# A nanobody against a DUF2384 domain: edits and their predicted effects

The target is a DUF2384 domain-containing protein from *Massilia forsythiae*, and the binder is a nanobody. Every structure and outcome here is computed. They are plausible model predictions that no experiment has tested.

Target sequence: MKAFAADLGIPQDRFFRMFGIAQATVTRKALKQQAMSVDESAKIVGMAKLVGQVETMLEQSGDPELMRDFDAPKWLARWIEEPSPALGDKRPAEYMDTIEGQEMVSRLLSMMQTGAYA
Starting binder sequence: QVQLVESGGGLVQAGGSLRLSCAASGYVQFVDEMGWYRQAPGKERELVAGIILRTGSAYYADSVKGRFTISRDNAKNTVYLQMNSLKPEDTAVYYCAAKIDGRSEFDYWGQGTQVTVSS

A model of the two together, with the target as the first chain:
Amino acid sequence: MKAFAADLGIPQDRFFRMFGIAQATVTRKALKQQAMSVDESAKIVGMAKLVGQVETMLEQSGDPELMRDFDAPKWLARWIEEPSPALGDKRPAEYMDTIEGQEMVSRLLSMMQTGAYA
Amino acid sequence: QVQLVESGGGLVQAGGSLRLSCAASGYVQFVDEMGWYRQAPGKERELVAGIILRTGSAYYADSVKGRFTISRDNAKNTVYLQMNSLKPEDTAVYYCAAKIDGRSEFDYWGQGTQVTVSS
């Protein structure tokens, strides 16, 4: 999980806060060599799925110049922190602490492919 | 595919003004920076102005500072170049350019619009 946060370019503490996982919990589990819960893991997997969604959008463009050296994890990390008019100027990152919120963020990302939202 | 369409070029007398527009379409969500370049006959293409779309932060070539202003309308995926106090040496084909997030160079280019400044 540490390597995935680094791939996104997000500090570890901010990464876990996005999913509603307290820093004290992360620290305690690391010290005791405890695994993340099923629920915690599912939220982190949800972020990986969003990165995959961005990669699919790039592939579907059919544009080699767009795909060349594009860093999908880092693009997503920046995008989720920017206020969105479709979310009433809230950031997509604010919805990542629930599976339902992640599904909404995925739908928002899909709508950008059609040009419906900025 | 990212497509760029310039408009607003033309003939103007020295001291006059023009406003160029560049509308972006396609996969514009992956563009983080747009700008204007120009090329006079026999010269290399040179940067005129650029803007970071996320922040609105703009930058300019020294030759146009104080005379040209770049701005954006993210809702329309459009950037503008307001050109004031035009000089004959501003005569060139003006190209809109777009940079994909994380790149060091501009990746997409418009076809260009002619600006001619008569003395």
């Amino acid at each position: 999980m540490k390597a995935f946060a680094a791939d996104l370019g997000i500090p570890q503490d901010r990464f876990f806060r996005m999913f509603g996982i307290a820093q004290a919990t992360v620290t305690r589990k690391a010290l005791k060599q405890q695994a993340m819960s099923v629920d915690e893991s599912a939220k982190i997997v949800g972020m990986a799925k969003l990165v995959g969604q961005v990669e699919t959008m790039l592939e579907q463009s059919g544009d080699p110049e767009l795909m060349r050296d594009f860093d999908a994890p880092k693009w997503l990390a920046r995008w989720i922190e920017e206020p969105s008019p479709a979310l009433g100027d809230k950031r997509p990152a604010e919805y990542m602490d629930t599976i339902e919120g992640q599904e909404m963020v995925s739908r928002l990302l899909s709508m950008m492919q059609t040009g419906a939202y900025a | 595919q990212v497509q760029l369409v310039e408009s607003g070029g033309g003939l103007v007398q020295a001291g006059g003004s023009l406003r160029l527009s560049c509308a972006a379409s396609g996969y514009v969500q992956f563009v983080d920076e747009m700008g204007w370049y120009r090329q006079a006959p026999g010269k290399e293409r040179e940067l005129v102005a650029g803007i970071i779309l996320r922040t609105g932060s703009a930058y300019y070539a020294d030759s146009v500072k104080g005379r040209f202003t770049i701005s954006r309308d993210n809702a329309k995926n459009t950037v503008y170049l307001q050109m004031n106090s035009l000089k004959p040496e501003d005569t060139a084909v003006y190209y809109c350019a777009a940079k994909i997030d994380g790149r060091s160079e501009f990746d997409y280019w418009g076809q260009g619009t002619q600006v001619t400044v008569s003395s």

Residues are numbered sequentially along each chain, not by an antibody scheme.

The starting design binds a largely helical face of the target. In CDR1, the binder's F30 fills an apolar pocket made by the target's V54, M57, L58, L66, F70 and W75. Y27 packs beside it on S61 and L66, and Q29 makes a backbone H-bond to W75. In CDR2, R54 forms a salt bridge with the target's E82 but also lies near the like-charged R78. CDR3 supplies the rest: I100 packs on L66 and F70, D101 pairs with R78, R103 with E65, and D107 with R68, while Y108 H-bonds to D63. Each mutant below is built on the running best, which at the outset is this design.

## 1. F30Y

F30Y in the binder: likely a poorer binder than the running best. F30 is the CDR1 residue in the apolar pocket, touching all six of its target residues. The model does not place Y30 with confidence, so its new contacts cannot be read. The added hydroxyl is polar, which probably suits such a greasy site poorly. The starting design stays the running best.

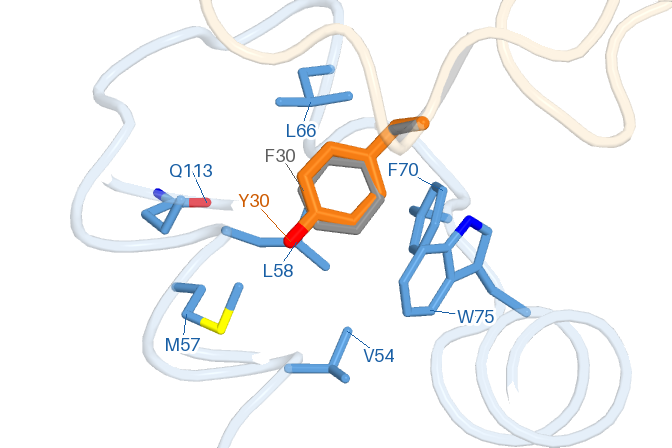
Close-up of F30Y, with the target's V54, M57, L58, L66, F70, W75 and Q113 in blue, the old side chain in gray and the new one in orange. The close-ups each come from a single predicted structure, whose polar contacts are dashed; the text counts only contacts that most of the models share.

## 2. F30M/Y108R

Bearing the F30M/Y108R substitutions, the mutant is predicted to bind the target much less strongly. M30 replaces the pocket's aromatic ring with a flexible chain. R108 replaces a CDR3 tyrosine that H-bonds to the target's D63 and the backbone of L66, and packs on D63 and E65. Neither new side chain has a trustworthy placement, and the two effects cannot be separated. The running best is unchanged.

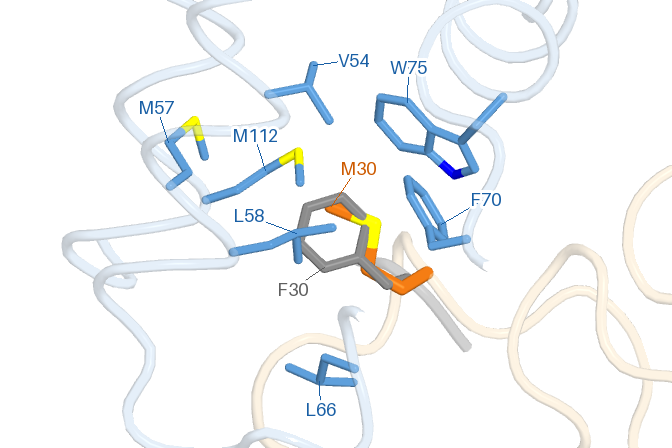
Close-up of F30M, with the target's V54, M57, L58, L66, F70, W75 and M112.

## 3. Q29R/R54Y/D107M

Consequence of Q29R/R54Y/D107M: markedly weakened binding, as modelled. Q29 packs on the target's W75 and M112, R54 pairs with E82, and D107 pairs with R68 while sitting close to the like-charged E65. R54Y and D107M remove the charges behind both salt bridges, which may contribute to the loss. The new side chains are not reliably placed, so no single edit can be blamed. The starting design is kept.

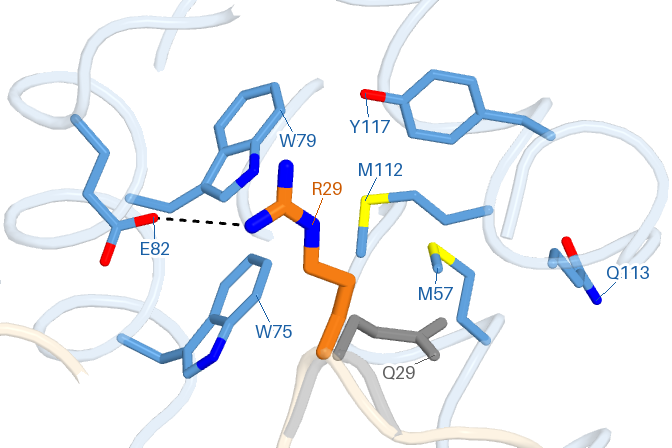
Close-up of Q29R, with the target's M57, W75, W79, E82, M112, Q113 and Y117.

## 4. I100P

I100P in the binder: likely a poorer binder than the running best. I100, in CDR3, packs on the target's L66 and F70 at the edge of the pocket. P100 has no dependable placement, so the contacts do not explain the drop. Proline is also more rigid than isoleucine, and that may disturb the loop. The edit is dropped.

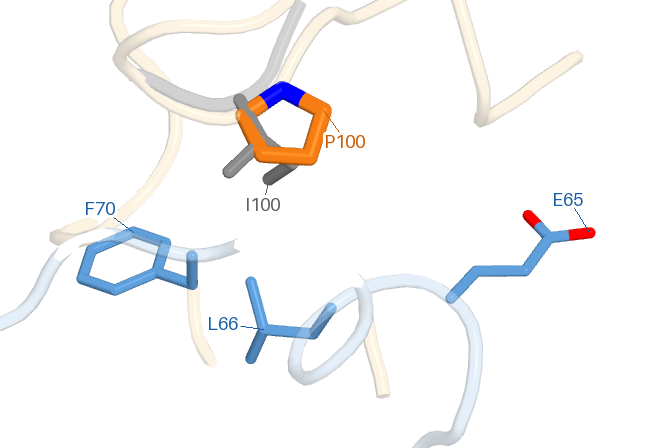
Close-up of I100P, with the target's E65, L66 and F70.

## 5. D107S

Bearing the D107S substitution, the mutant is predicted to bind the target more strongly. D107 forms a salt bridge with the target's R68 but packs against E65, which carries the same negative charge. S107 gives up the salt bridge, keeps the packing on E65 and adds an H-bond to it. Relief from the repulsion probably outweighs the lost pairing. D107S is carried forward in the new running best.

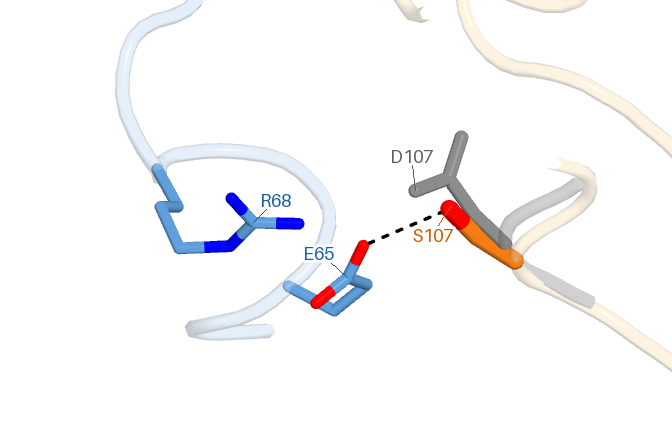
Close-up of D107S, with the target's E65 and R68.

## 6. R54H/D101F

Consequence of R54H/D101F: greatly strengthened binding, by prediction. R54 loses its salt bridge with the target's E82, but H54 H-bonds to R78 and packs on it, where arginine had faced a like charge. D101 gives up its own salt bridge with R78, and F101 packs on F70, K74, W75 and R78. The binder's D32 now pairs with R78 instead. Some contacts from Q1 and Y27 disappear. The broader aromatic packing plausibly helps, though the two edits are not tested apart. Both join the running best.

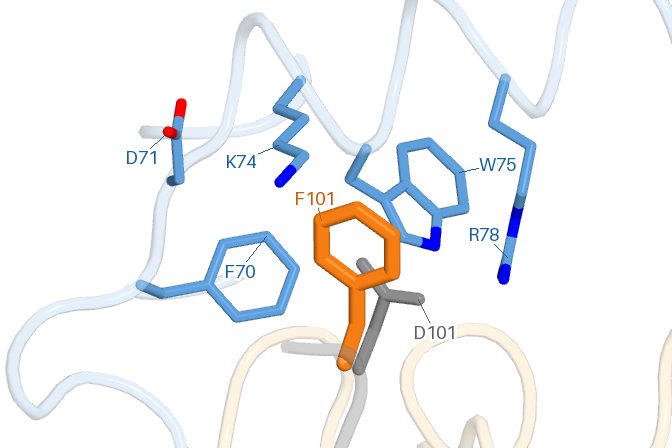
Close-up of D101F, with the target's F70, D71, K74, W75 and R78.

## 7. F30L/I100K

F30L/I100K in the binder: likely a much poorer binder than the running best. L30 is apolar but has no ring to offer the pocket, and K100 puts a positive charge where isoleucine packs on the target's L66 and F70. A charge among apolar neighbors is a likely liability. Neither residue is placed with confidence, and the pair leaves their shares unknown. The running best stands.

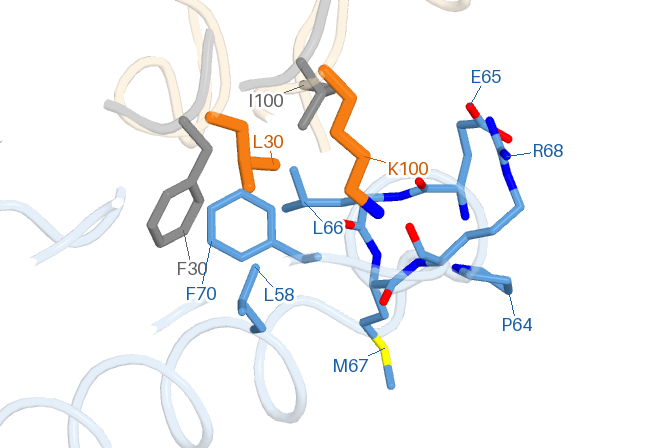
Close-up of F30L and I100K laid onto the earlier design's pose, with the target's L58, P64, E65, L66, M67, R68 and F70.

## 8. V28T/Q29M/E105D

Bearing the V28T/Q29M/E105D substitutions, the mutant is predicted to bind the target more strongly. M29 keeps the backbone H-bond to the target's W75 and the packing on W75 and M112. Positions 28 and 105 have no steady target contact before or after. Nearby, Y27 gains packing on Q113 and A116 and an H-bond to Y117, while Y108 loses its packing on E65. The apolar M29 may suit its neighbors better than glutamine, but the contacts do not show which edit matters. All three are carried forward.

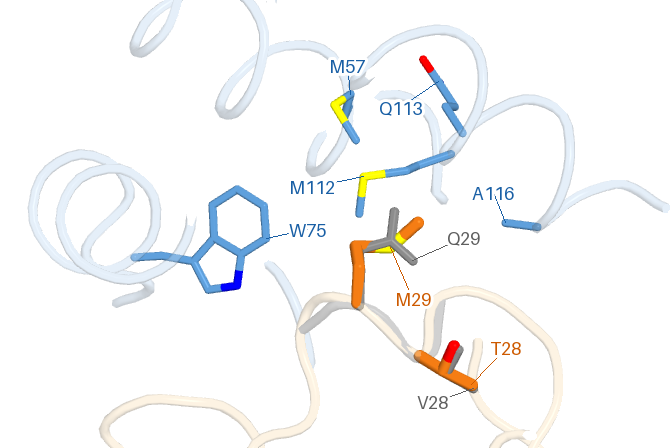
Close-up of Q29M and V28T, with the target's M57, W75, M112, Q113 and A116.

## 9. F30A

Consequence of F30A: severely weakened binding, according to the model. Of the six pocket contacts made by F30, A30 keeps only the one with the target's F70. Y27 also loses A116 and Y117, and M29 trades M112 for M57. The small methyl group probably leaves much of the pocket unfilled. The edit stands alone here, so the loss belongs to it. The running best holds.

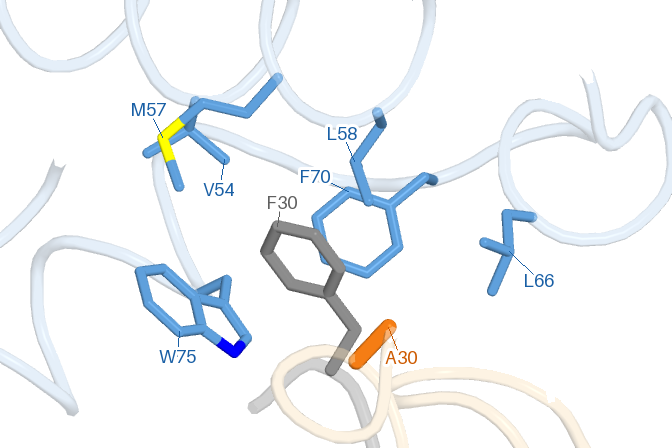
Close-up of F30A, with the target's V54, M57, L58, L66, F70 and W75.

## 10. F30E

F30E in the binder: likely a far poorer binder than the running best. The pocket that holds F30's ring is lined with apolar target side chains, and E30 would bring a negative charge to it. That mismatch is the probable cause, although the model gives E30 no settled position. The edit is not kept.

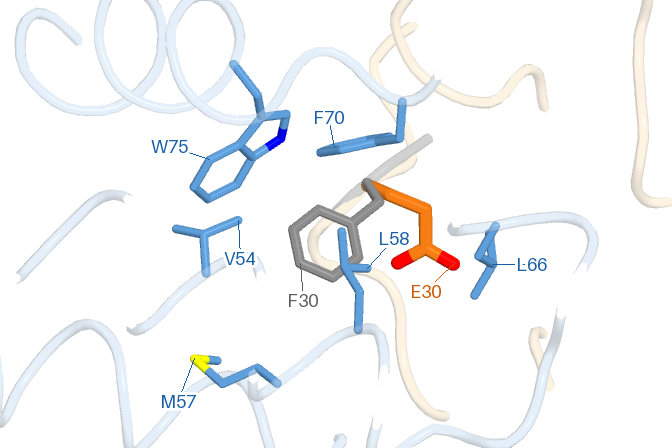
Close-up of F30E, with the target's V54, M57, L58, L66, F70 and W75.

## 11. G26L/R103Q

Bearing the G26L/R103Q substitutions, the mutant is predicted to bind the target less strongly. G26 only grazes the target's A116, and L26 makes no steady contact. R103, in CDR3, forms a salt bridge with E65 and H-bonds to the backbone of E65, L66 and R68. Q103 keeps the H-bonds to E65 and R68 but, being uncharged, cannot form the salt bridge. That may weigh on the result, though Y27 also loses Q113 and A116. The running best is unchanged.

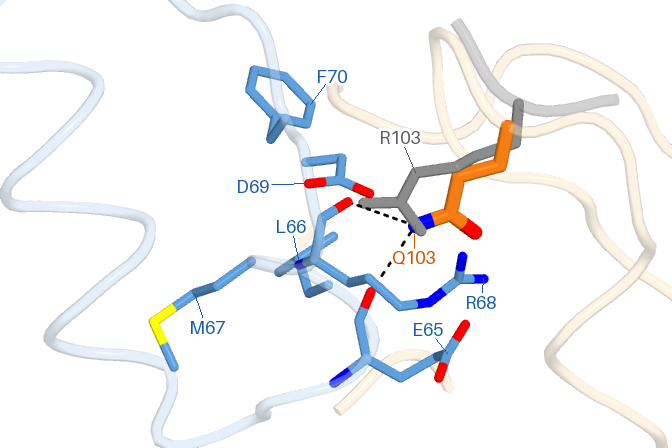
Close-up of R103Q, with the target's E65, L66, M67, R68, D69 and F70.

## 12. F30I/S107T/Y108I

Consequence of F30I/S107T/Y108I: severely weakened binding, as predicted. I30 packs only on the target's L66 and F70, leaving four of F30's partners. T107 loses S107's H-bond and packing with E65. I108 cannot replace Y108's H-bond to D63 and touches nothing steadily. Contact is lost at all three positions, so the blame is shared or unknown. None of the edits is kept.

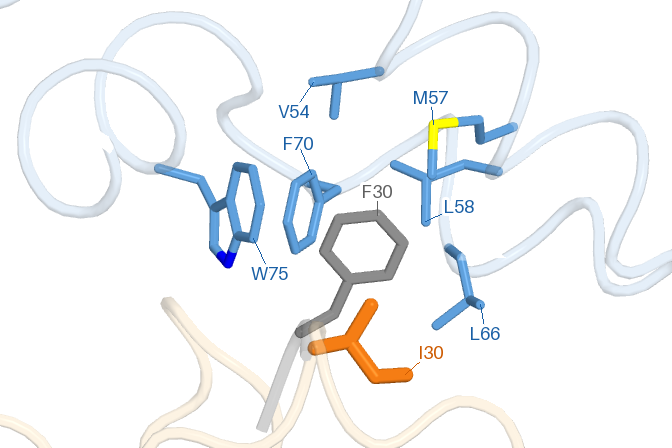
Close-up of F30I, with the target's V54, M57, L58, L66, F70 and W75.

## 13. Y27Q

Y27Q in the binder: likely a poorer binder than the running best. Y27, in CDR1, packs on the target's S61, L66, Q113 and A116 and H-bonds to Y117. Q27 keeps only S61 and L66. Without an aromatic ring, it probably covers too little of this surface. The running best still has Y27.

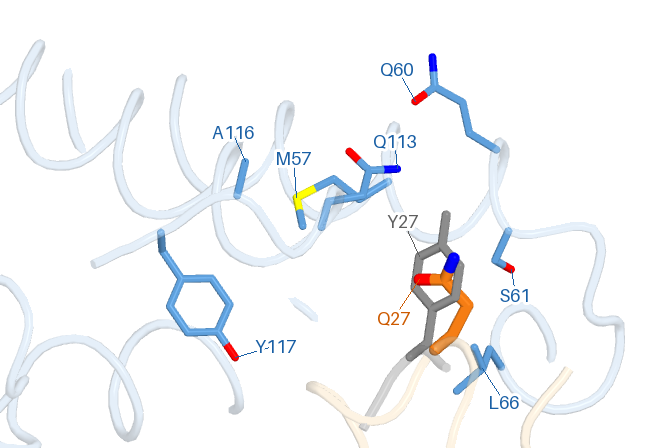
Close-up of Y27Q, with the target's M57, Q60, S61, L66, Q113, A116 and Y117.

## 14. Y27V

Bearing the Y27V substitution, the mutant is predicted to bind the target less strongly. V27 also keeps S61 and L66 but loses Q113, A116 and the H-bond to Y117. Elsewhere, R103 loses its salt bridge with E65, and M29 its backbone H-bond to W75. Valine is apolar but small, so reduced reach is again a likely factor. The edit is set aside.

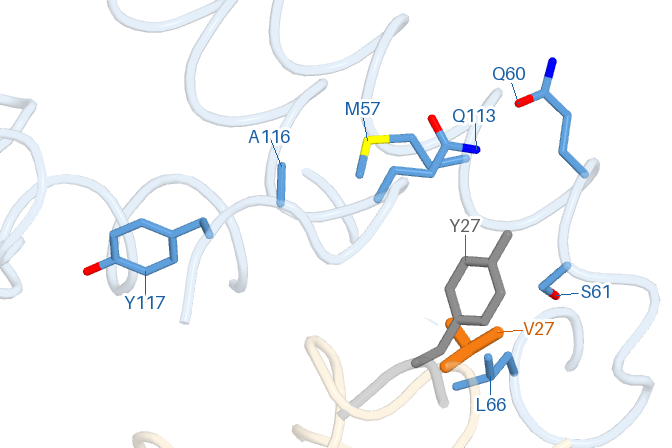
Close-up of Y27V, with the target's M57, Q60, S61, L66, Q113, A116 and Y117.

## 15. Y27E/S107A/Y108S

Consequence of Y27E/S107A/Y108S: severely weakened binding in the model. E27 keeps only the target's S61. A107 loses the H-bond to E65, and S108 no longer reaches D63 or L66. The whole binder also shifts in its pose, which blurs any residue-by-residue account. The loss of two tyrosines probably costs contact area. The running best remains.

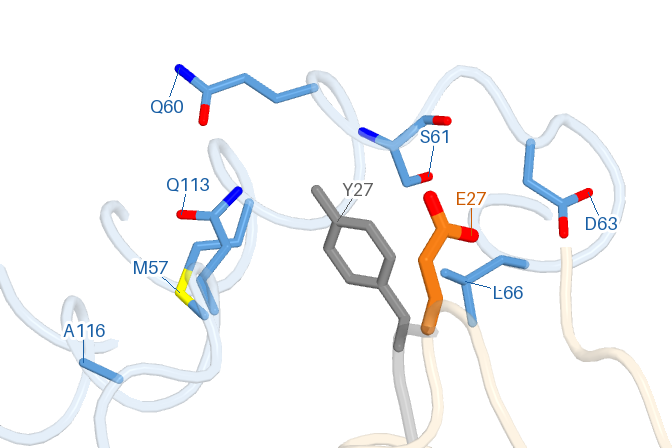
Close-up of Y27E, with the target's M57, Q60, S61, D63, L66, Q113 and A116.

## 16. Y27F/S107V/Y108D

Y27F/S107V/Y108D in the binder: likely a far poorer binder than the running best. F27 keeps its ring and its packing on the target's S61 and L66, but has no hydroxyl to H-bond to Y117. V107 and D108 make no steady contact, so the links to E65 and D63 go. D108 also brings a negative charge toward the like-charged D63, a plausible penalty. The edits are not separated, and none is kept.

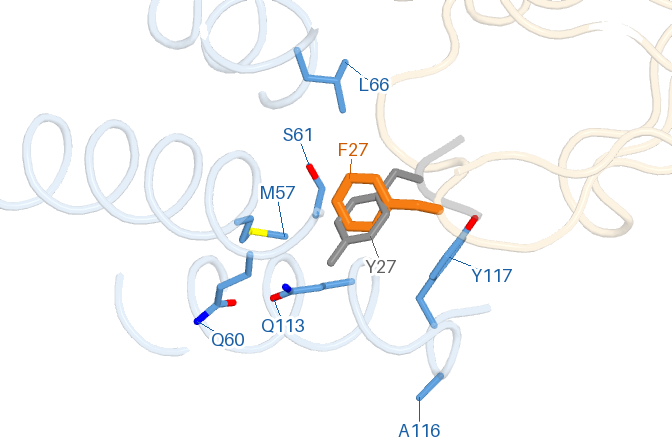
Close-up of Y27F, with the target's M57, Q60, S61, L66, Q113, A116 and Y117.

## 17. Y27L/R103Y/Y108N

Bearing the Y27L/R103Y/Y108N substitutions, the mutant is predicted to bind the target less strongly. L27 keeps S61 and L66 only. Y103 finds new partners, H-bonding to the backbone of the target's E65, D69 and F70, but an uncharged tyrosine cannot replace the salt bridge with E65. N108 makes only slight contact with D63. The new contacts apparently do not make up for the losses, whose shares are unknown. The running best stays.

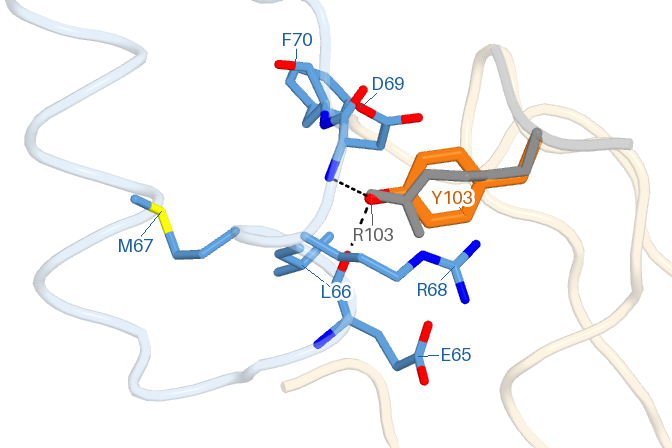
Close-up of R103Y, with the target's E65, L66, M67, R68, D69 and F70.

## 18. M29R/F30W

Consequence of M29R/F30W: severely weakened binding, by prediction. W30 still touches all six pocket residues. R29 H-bonds to the backbone of the target's M112 and packs on it, but loses both the packing on W75 and the backbone H-bond there. Tryptophan may be too bulky for the pocket, but the contacts do not settle which edit does the harm. Neither is kept.

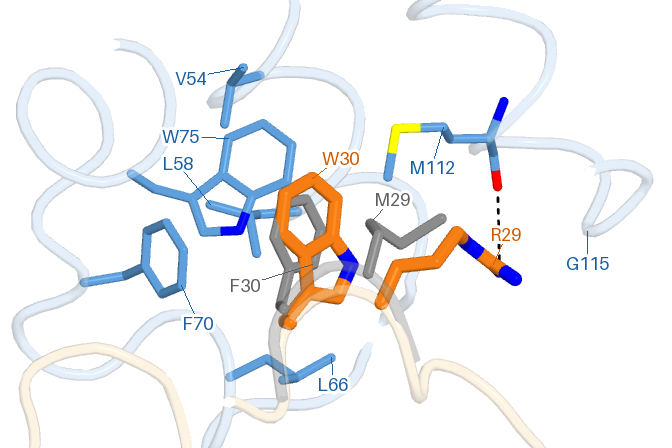
Close-up of F30W and M29R, with the target's V54, L58, L66, F70, W75, M112 and G115.

## 19. Y27F/F30R/S107G

Y27F/F30R/S107G in the binder: likely a far poorer binder than the running best. F27 lacks the hydroxyl, R30 would carry a positive charge into the apolar pocket, and G107 has no side chain to H-bond to the target's E65. The charge at position 30 is a likely problem, but no new side chain is confidently placed and the edits come together. The running best is unchanged.

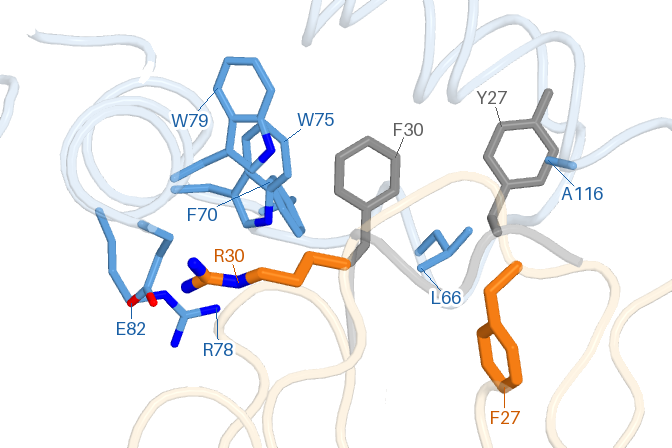
Close-up of F30R and Y27F laid onto the earlier design's pose, with the target's L66, F70, W75, R78, W79, E82 and A116.

## The final design

The overall best is the mutant from trial 8, which carries V28T, Q29M, R54H, D101F, E105D and D107S. It is predicted to bind far more strongly than the starting design, with a confidently modelled interface.

Final binder sequence: QVQLVESGGGLVQAGGSLRLSCAASGYTMFVDEMGWYRQAPGKERELVAGIILHTGSAYYADSVKGRFTISRDNAKNTVYLQMNSLKPEDTAVYYCAAKIFGRSDFSYWGQGTQVTVSS

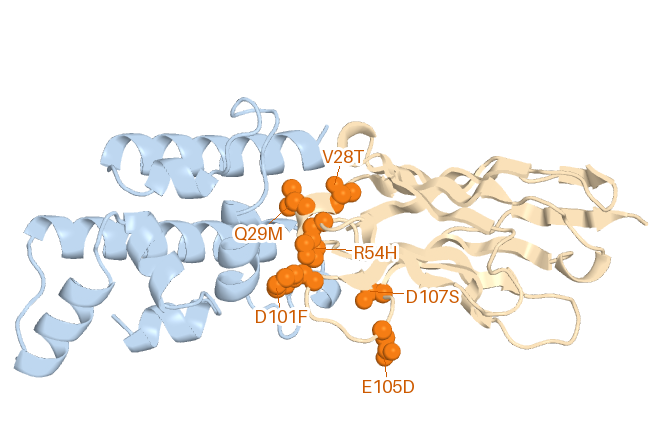
The whole final complex, with the target in pale blue, the binder in pale orange and the side chains that differ from the start as orange spheres.

## What this target wants from a binder

The predictions favor phenylalanine at position 30 above all. Alone, a tyrosine, alanine or glutamate there each lowers predicted binding, and the other replacements fail in company. The pocket of V54, M57, L58, L66, F70 and W75 seems to want an apolar aromatic ring, without added polarity or charge.

Next to it, position 27 favors tyrosine, which reaches Q113, A116 and Y117; glutamine and valine fall short on their own. Position 100 favors isoleucine over proline against L66 and F70, and a lysine there is a doubtful choice.

Around E65, the predictions favor a small H-bonding serine at 107 over aspartate. Arginine at 103, which pairs with E65, and tyrosine at 108, which H-bonds to D63, look worth keeping, though their replacements were only tried alongside other edits. Near R78 and W75, histidine at 54 with phenylalanine at 101 is a strong predicted pairing whose shares are unresolved. Methionine at 29 belongs to a favorable set, while arginine there appears only in poorer mutants.

Above all, avoid putting charge in the apolar pocket, shrinking the side chains that fill it, or placing negative charge beside E65.